Side-chain swaps in a minibinder against a DUF7674 protein

The target is a DUF7674 domain-containing protein from Pseudoalteromonas luteoviolacea.

Target sequence: MTSNQVVELVVSKCSLIADKWLEHRAFWGDSVAGVYNDINVVAHYLVELYELGQAGDFEAIFDAVESVLVKAEDEVKTLIIVGLFEDIQNIASHKVFSYEPFEKWLGPISRKYWHDIGVFWEQK

Starting binder sequence: MTREEKDERIHEWVGEGYEHQLEFLLKNYPEVVELMYEIINSDADEQTKEKAIYQILEAHRGEYIEWRKQ

Here is the predicted structure of the unmutated complex.
């Protein structure tokens, strides 16, 4: 599985972000956004959905992410951890609910990496 | 205006999710911080600025990732 396929997988699990995703793709047109840019946009959409109480797809999203993490090559694993998870944490940390509520949808491998992000920043 | 202040203005402009990469760039690639700040304050239209800034961030993502692995 490629990095672009990970982005498309997450989008495919969440119909509520489909229109916003199409707008993002249309904005870039023939230009290349980059996969880390794409995942940042998705992270913003997910935090917004949580804020609105519209997390009905989150179990399916994070179950798919967990399955990818189990088998992923380093490039894809890095995109999920340093991209998706780190972006969700950074975006949500500025909200009254913060990022801890997202833990309930994370599988065991995802939860480990999610917690490791905090450990990493404490050491820097 | 200091580079630290320019870095903060860039962060406010791009939104959340880039704060760690911007901190890395300020420390290790301050000329890139200067360039991004100048683009944001240029006469270009908003779409042109957005594409340029996010392409610069993506182009320097590899350096941030290598630093992050240390």

Every structure and binding effect described here is computed rather than measured.

What happens when the starting binder takes the swaps E58F/R68E? The pair is predicted to diminish binding greatly. In the binder's fourth helix, Glu58 hydrogen-bonds to the backbone of target Val35, Tyr36 and Asn37, while Arg68 forms a salt bridge with target Glu86. A phenyl ring cannot accept those bonds, and a glutamate would face a like charge. Either could matter, but this design cannot be placed reliably on the target, so its contacts are unknown. The start remains the running best.

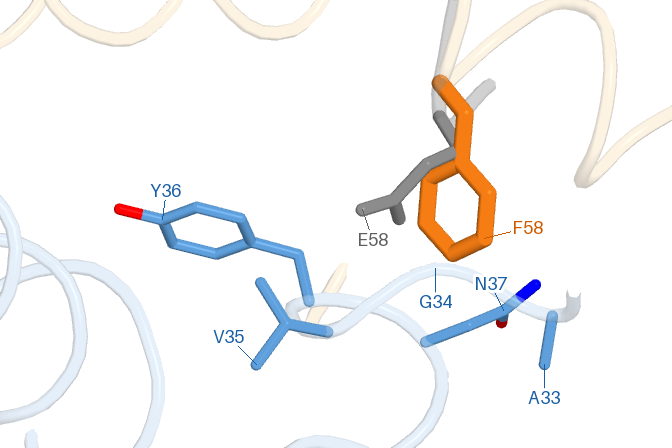
E58F laid onto the earlier pose beside target Ala33 to Asn37, with the old side chain gray, the new one orange and target residues blue. Here and below, any dashes link polar atoms that lie close in one sampled model; the text follows the consensus of the predictions, so the two can differ.

How does W67F fare, farther along the same helix? It is predicted to boost binding and becomes the running best. Binder Trp67 lay against target Trp121 and Lys124, whereas Phe67 meets target Phe120 and Trp121. Binder Arg68 now reaches that tryptophan too. The smaller ring may fit this aromatic patch more neatly and leave room for its neighbor.

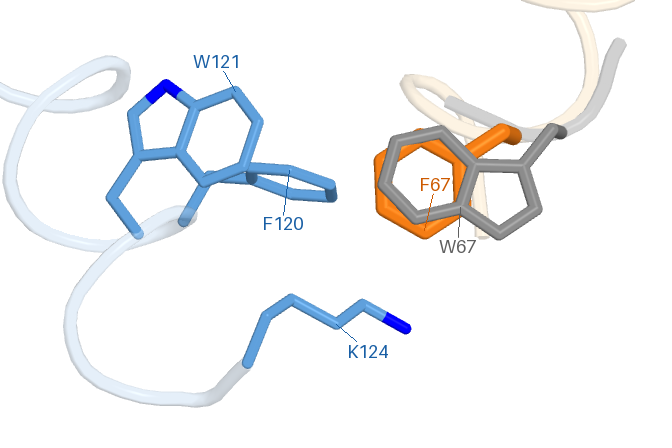
W67F with target Phe120, Trp121 and Lys124.

What comes of replacing two binder glutamates with E16K/E19Y? Predicted binding diminishes. In a binder loop, Lys16 still touches target His94 but gives up Glu16's contact with target Ile91 and its backbone hydrogen bond to target His44. In the second helix, Tyr19 only grazes target Asn90, where Glu19 had hydrogen-bonded to His94. A new backbone bond from binder Gly17 to Asn90 apparently does not compensate.

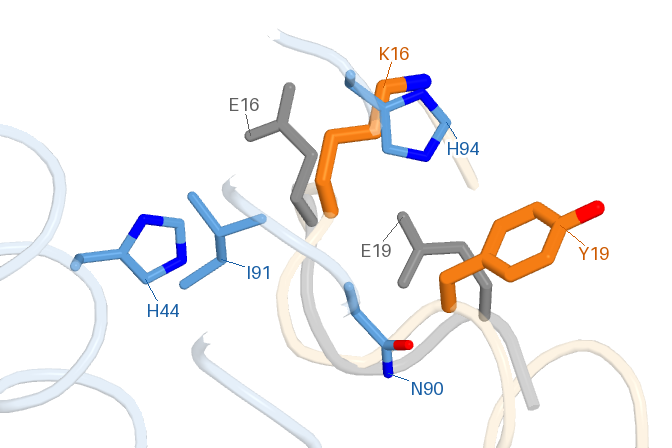
E16K/E19Y with target His44, Asn90, Ile91 and His94.

Does D45S, in another binder loop, make a difference? It is predicted to diminish binding. Neither aspartate nor serine keeps a stable contact with the target here, so the contacts do not explain the result.

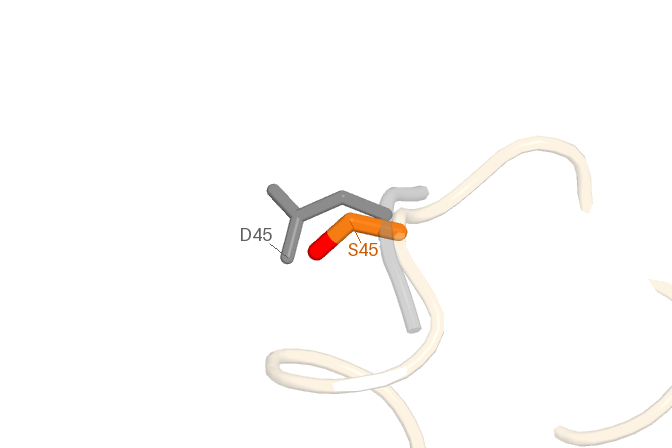
D45S, with no target residue near enough to draw.

What if R61M/F67W introduces a methionine and restores the tryptophan? Binding is expected to diminish. Binder Met61 rests on target Tyr36 as Arg61 did, but cannot repeat its hydrogen bond to the backbone of target Val82. Trp67 touches target Phe120, Trp121 and Lys124, yet binder Arg68 leaves Trp121 and binder Lys69 loses its salt bridge to target Asp74. Undoing W67F could be enough to explain the loss, leaving methionine's share uncertain.

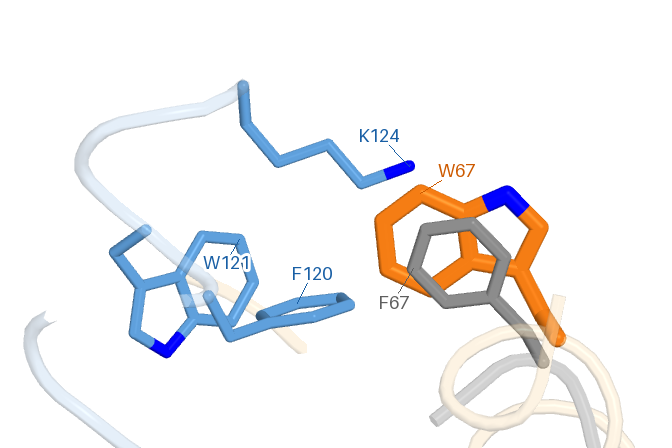
F67W with target Phe120, Trp121 and Lys124.

How does the binder's loop take E16Y alone? This swap is predicted to diminish binding. Tyr16 keeps the backbone bond to target His44 and the packing against target Ile91 and His94, and binder Glu19 gains a contact with target Asn90. The contacts show no clear cause, though an acidic side chain may suit the nearby histidines better than a bulky neutral ring.

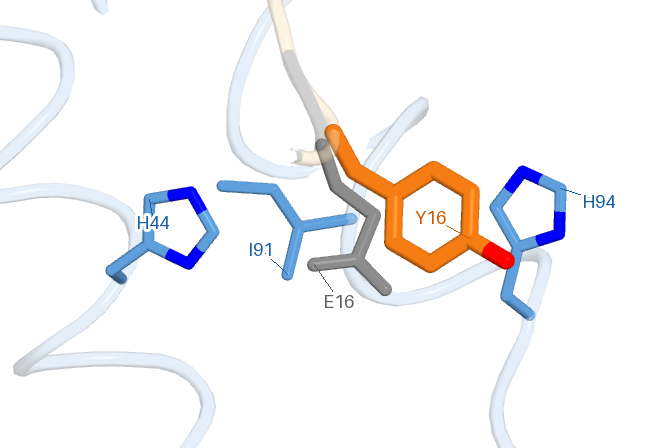
E16Y with target His44, Ile91 and His94.

And what of reversing a charge with E19R? Modelled binding diminishes. Binder Arg19 hydrogen-bonds to target Asn90 as well as His94, and binder Glu16 gains a bond to His94. However, Glu16 loses its backbone bond to target His44, and binder Gln55 its bond to the backbone of target Val32. The longer, positive side chain may win local contacts while unsettling the wider fit.

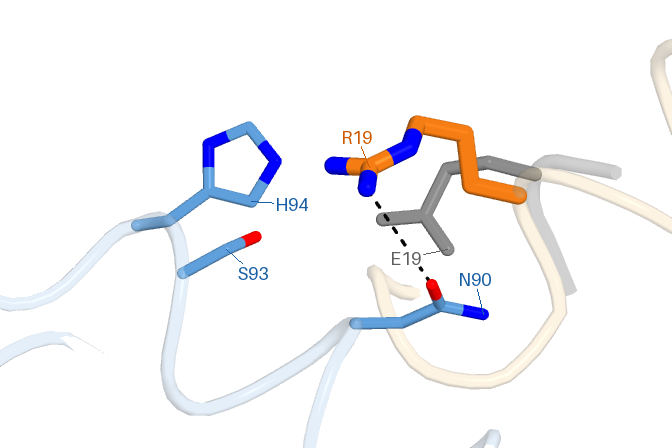
E19R with target Asn90, Ser93 and His94.

Where does E16R/F67W lead? It is predicted to diminish binding sharply. Like lysine before it, binder Arg16 holds target His94 but lets go of His44 and Ile91. Trp67 adds a contact with target Lys124, while binder Arg68 again loses target Trp121. The drop is larger than undoing W67F would suggest, so a positive residue at position 16 probably adds its own cost.

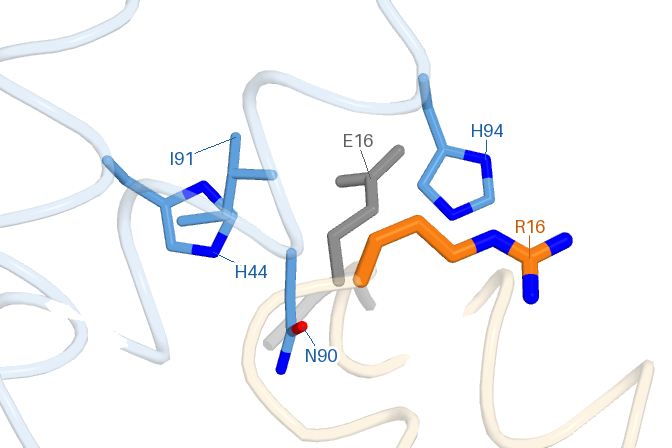
E16R with target His44, Asn90, Ile91 and His94.

What does K51I/Q55D do near the start of the fourth helix? The prediction is diminished binding. Ile51 still lies against target Phe27 and Trp28, and Asp55 against Trp28, but the bonds that Lys51 and Gln55 made to the backbone of target Phe27 and Val32 disappear. Neither new side chain normally donates a hydrogen bond, which may contribute. Binder Gln47 picks up a bond to Phe27, while binder Arg61 loses its bond to target Val82.

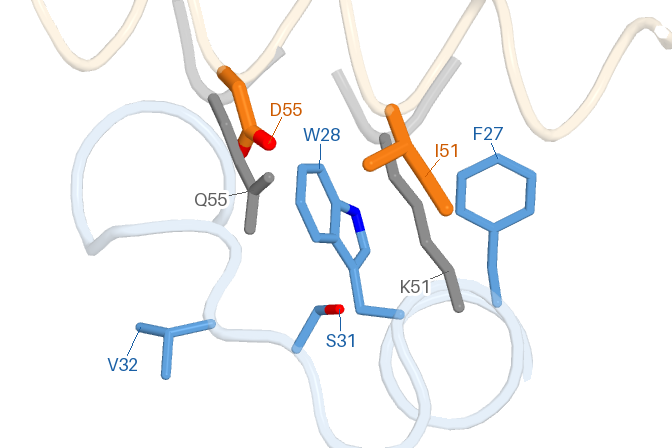
K51I/Q55D with target Phe27, Trp28, Ser31 and Val32.

How about trading two rings for smaller side chains with H20N/Y54L? This design is predicted to boost binding, and both swaps join W67F in the running best. Binder Asn20 touches target Trp121 as histidine did, and Leu54 preserves tyrosine's packing against target Trp28 and Asn37, along with the backbone bond to Asn37. Elsewhere, binder Glu19 gains target Asn90 and binder Gln55 loses its bond to target Val32. These similar contacts leave the gain unexplained.

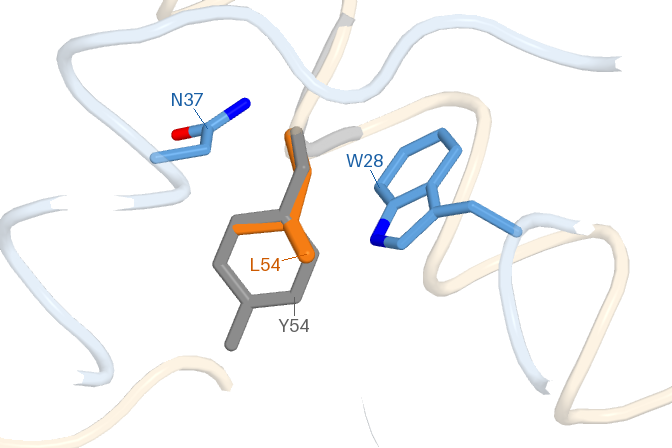
Y54L with target Trp28 and Asn37.

What follows from E16D/R61K, which keeps both charges? A boost in binding is predicted, making this the new running best. Binder Asp16 retains the contacts with target His44, Ile91 and His94 and adds a backbone bond to target Asn40. Lys61 stays on target Tyr36 without arginine's bond to Val82, and binder Asn20 gains a bond to target Glu86. The shorter acid may draw the loop closer, but neither swap is tested alone.

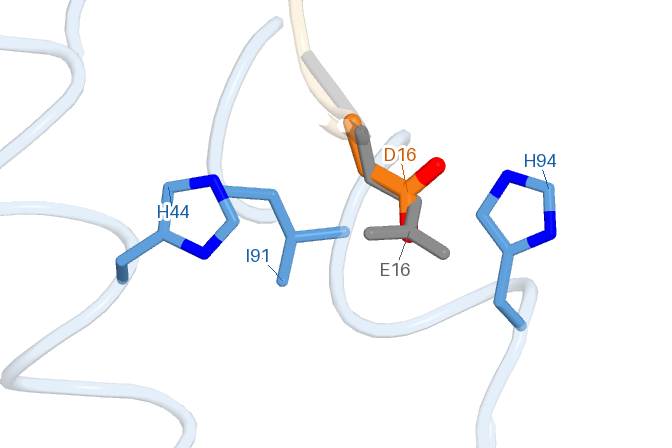
E16D with target His44, Ile91 and His94.

How does the binder respond to L54Y/F67L? Its computed binding diminishes. Tyr54 makes the same contacts as leucine, but Leu67 has no lasting hold on target Phe120 or Trp121. Nearby, binder Tyr64 stops packing against target Glu86 and Trp121, and binder Arg68 against target Val82. An aromatic ring at position 67 may seat this end of the helix, although the returning tyrosine could also carry a cost.

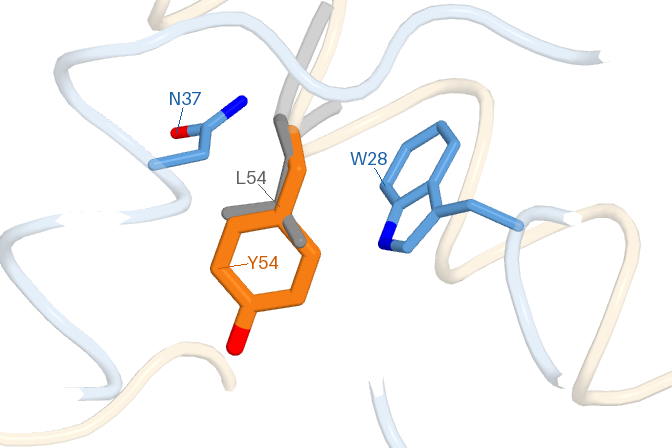
L54Y with target Trp28 and Asn37.

What is the effect of the adjacent loop swaps G15E/D16H? Together they are predicted to diminish binding. Binder Glu15 just brushes target His44, where glycine had no settled contact. His16 keeps aspartate's contacts and adds a hydrogen bond to target His94, while binder Arg68 slips off target Val82. Losing the acid at position 16 or glycine's backbone freedom might outweigh the extra bond.

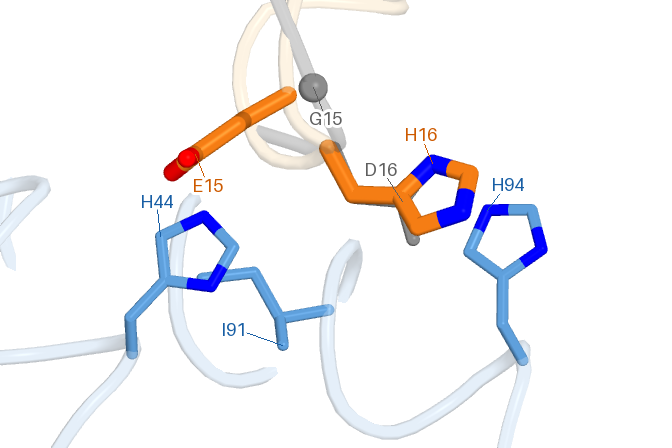
G15E/D16H with target His44, Ile91 and His94.

What does E19S/N20H bring to the second helix? Predicted binding diminishes steeply. Binder Ser19 scarcely reaches target Asn90 and lacks glutamate's bond to target His94. His20 stays against target Trp121 but bonds to Asn90 in place of target Glu86. The neighboring loop seems to shift as well: binder Gly17 gains a backbone bond to Asn90, while Asp16 loses those to target Asn40 and His44.

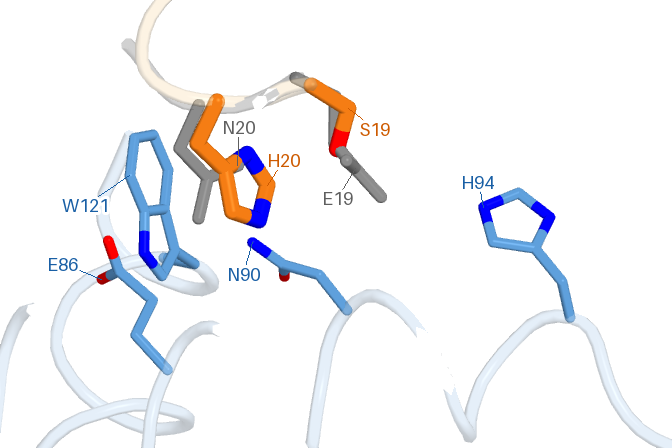
E19S/N20H with target Glu86, Asn90, His94 and Trp121.

What, then, does N20H do by itself? Binding is predicted to stay about the same, and the running best keeps Asn20. Histidine gives up the bond to target Glu86 but still touches target Trp121, so that bond looks dispensable. This points to E19S as the source of the previous loss, at least alongside histidine. It also hints that Y54L drove the gain from H20N/Y54L, though the binder has changed since.

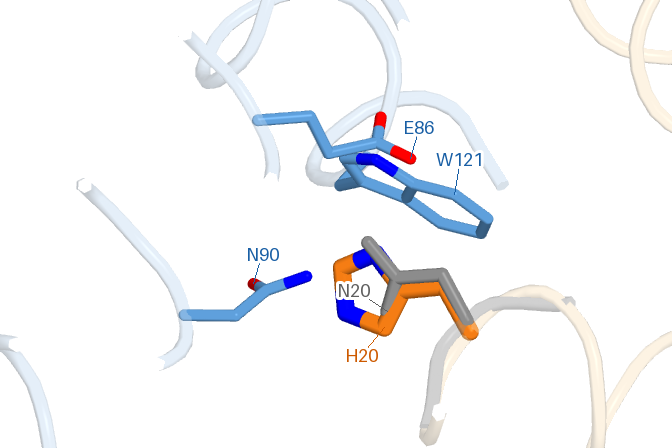
N20H with target Glu86, Asn90 and Trp121.

How does the combination N20H/Q47K compare? It leaves predicted binding essentially level and is not carried forward. In the binder's fourth helix, Lys47 leans on target Phe27 as glutamine did, presumably because both offer a stretch of carbon chain to the ring. Binder His20 touches target Glu86 and Trp121, with its hydrogen bond going to target Asn90.

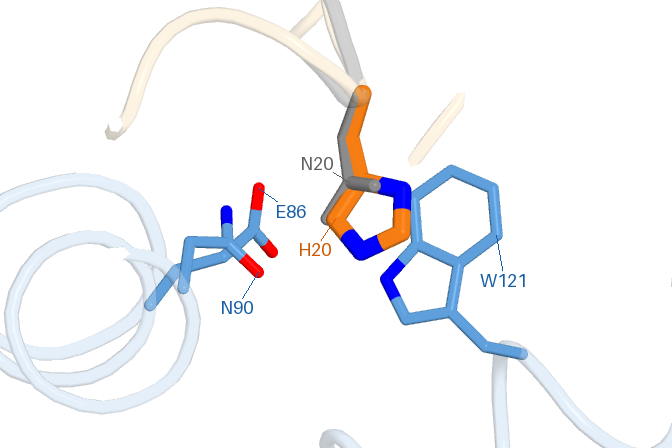
N20H in the paired design, with target Glu86, Asn90 and Trp121.

What happens when L54P puts proline in the fourth helix? Little change in binding is predicted, and Leu54 stays. Binder Pro54 keeps the contact with target Trp28 but loses the packing and backbone bond to target Asn37, which binder Glu58 also stops packing against. Proline often disrupts helices, yet no penalty shows here, suggesting that these Asn37 contacts are not essential.

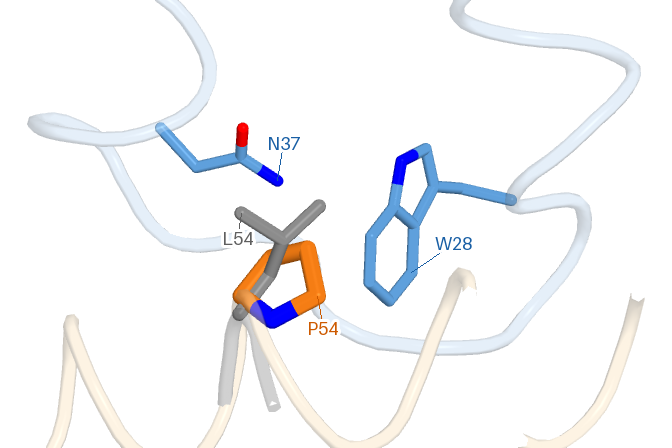
L54P with target Trp28 and Asn37.

The best design overall carries E16D/H20N/Y54L/R61K/W67F, which together are predicted to boost binding greatly over the start, with a confidently modelled interface.

Its sequence: MTREEKDERIHEWVGDGYENQLEFLLKNYPEVVELMYEIINSDADEQTKEKAILQILEAHKGEYIEFRKQ

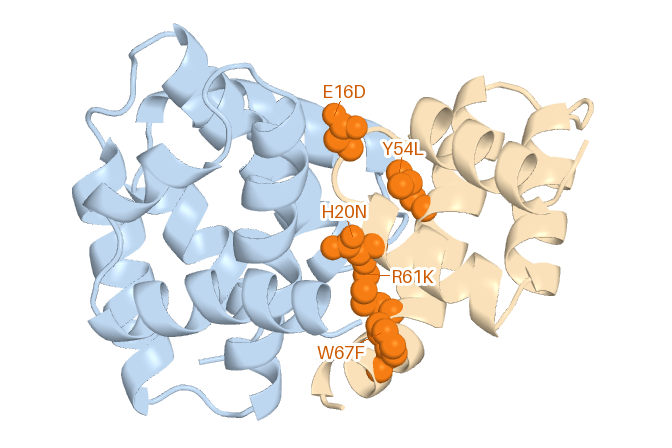
The whole final complex, with the target pale blue, the binder pale orange and side chains that differ from the start as orange spheres.

So what does this target want from a binder? Around target His44, Asn90 and His94, the predictions favor acidic binder residues: aspartate at position 16, with its backbone bonded to target Asn40 and His44, and glutamate at 19, reaching His94. Against target Phe120 and Trp121, they favor phenylalanine at 67, flanked by binder Tyr64 and Arg68.

Along the rest of the fourth helix, the favored design has Glu58 bonding to the target backbone at Val35 to Asn37, Lys61 on target Tyr36, and Arg68 and Lys69 paired with target Glu86 and Asp74. Binder Lys51 and Gln55 donate hydrogen bonds to the target backbone, and a modest nonpolar side chain at 54 covers target Trp28. Several of these preferences rest on paired swaps or on contacts alone. Binder positions 20 and 47 appear more forgiving.

The predictions argue against positive or aromatic residues at 16, arginine or serine at 19, and tryptophan or possibly leucine at 67. They also disfavor the pairs E58F/R68E and K51I/Q55D, and serine in place of binder Asp45, even though that residue has no steady contact with the target.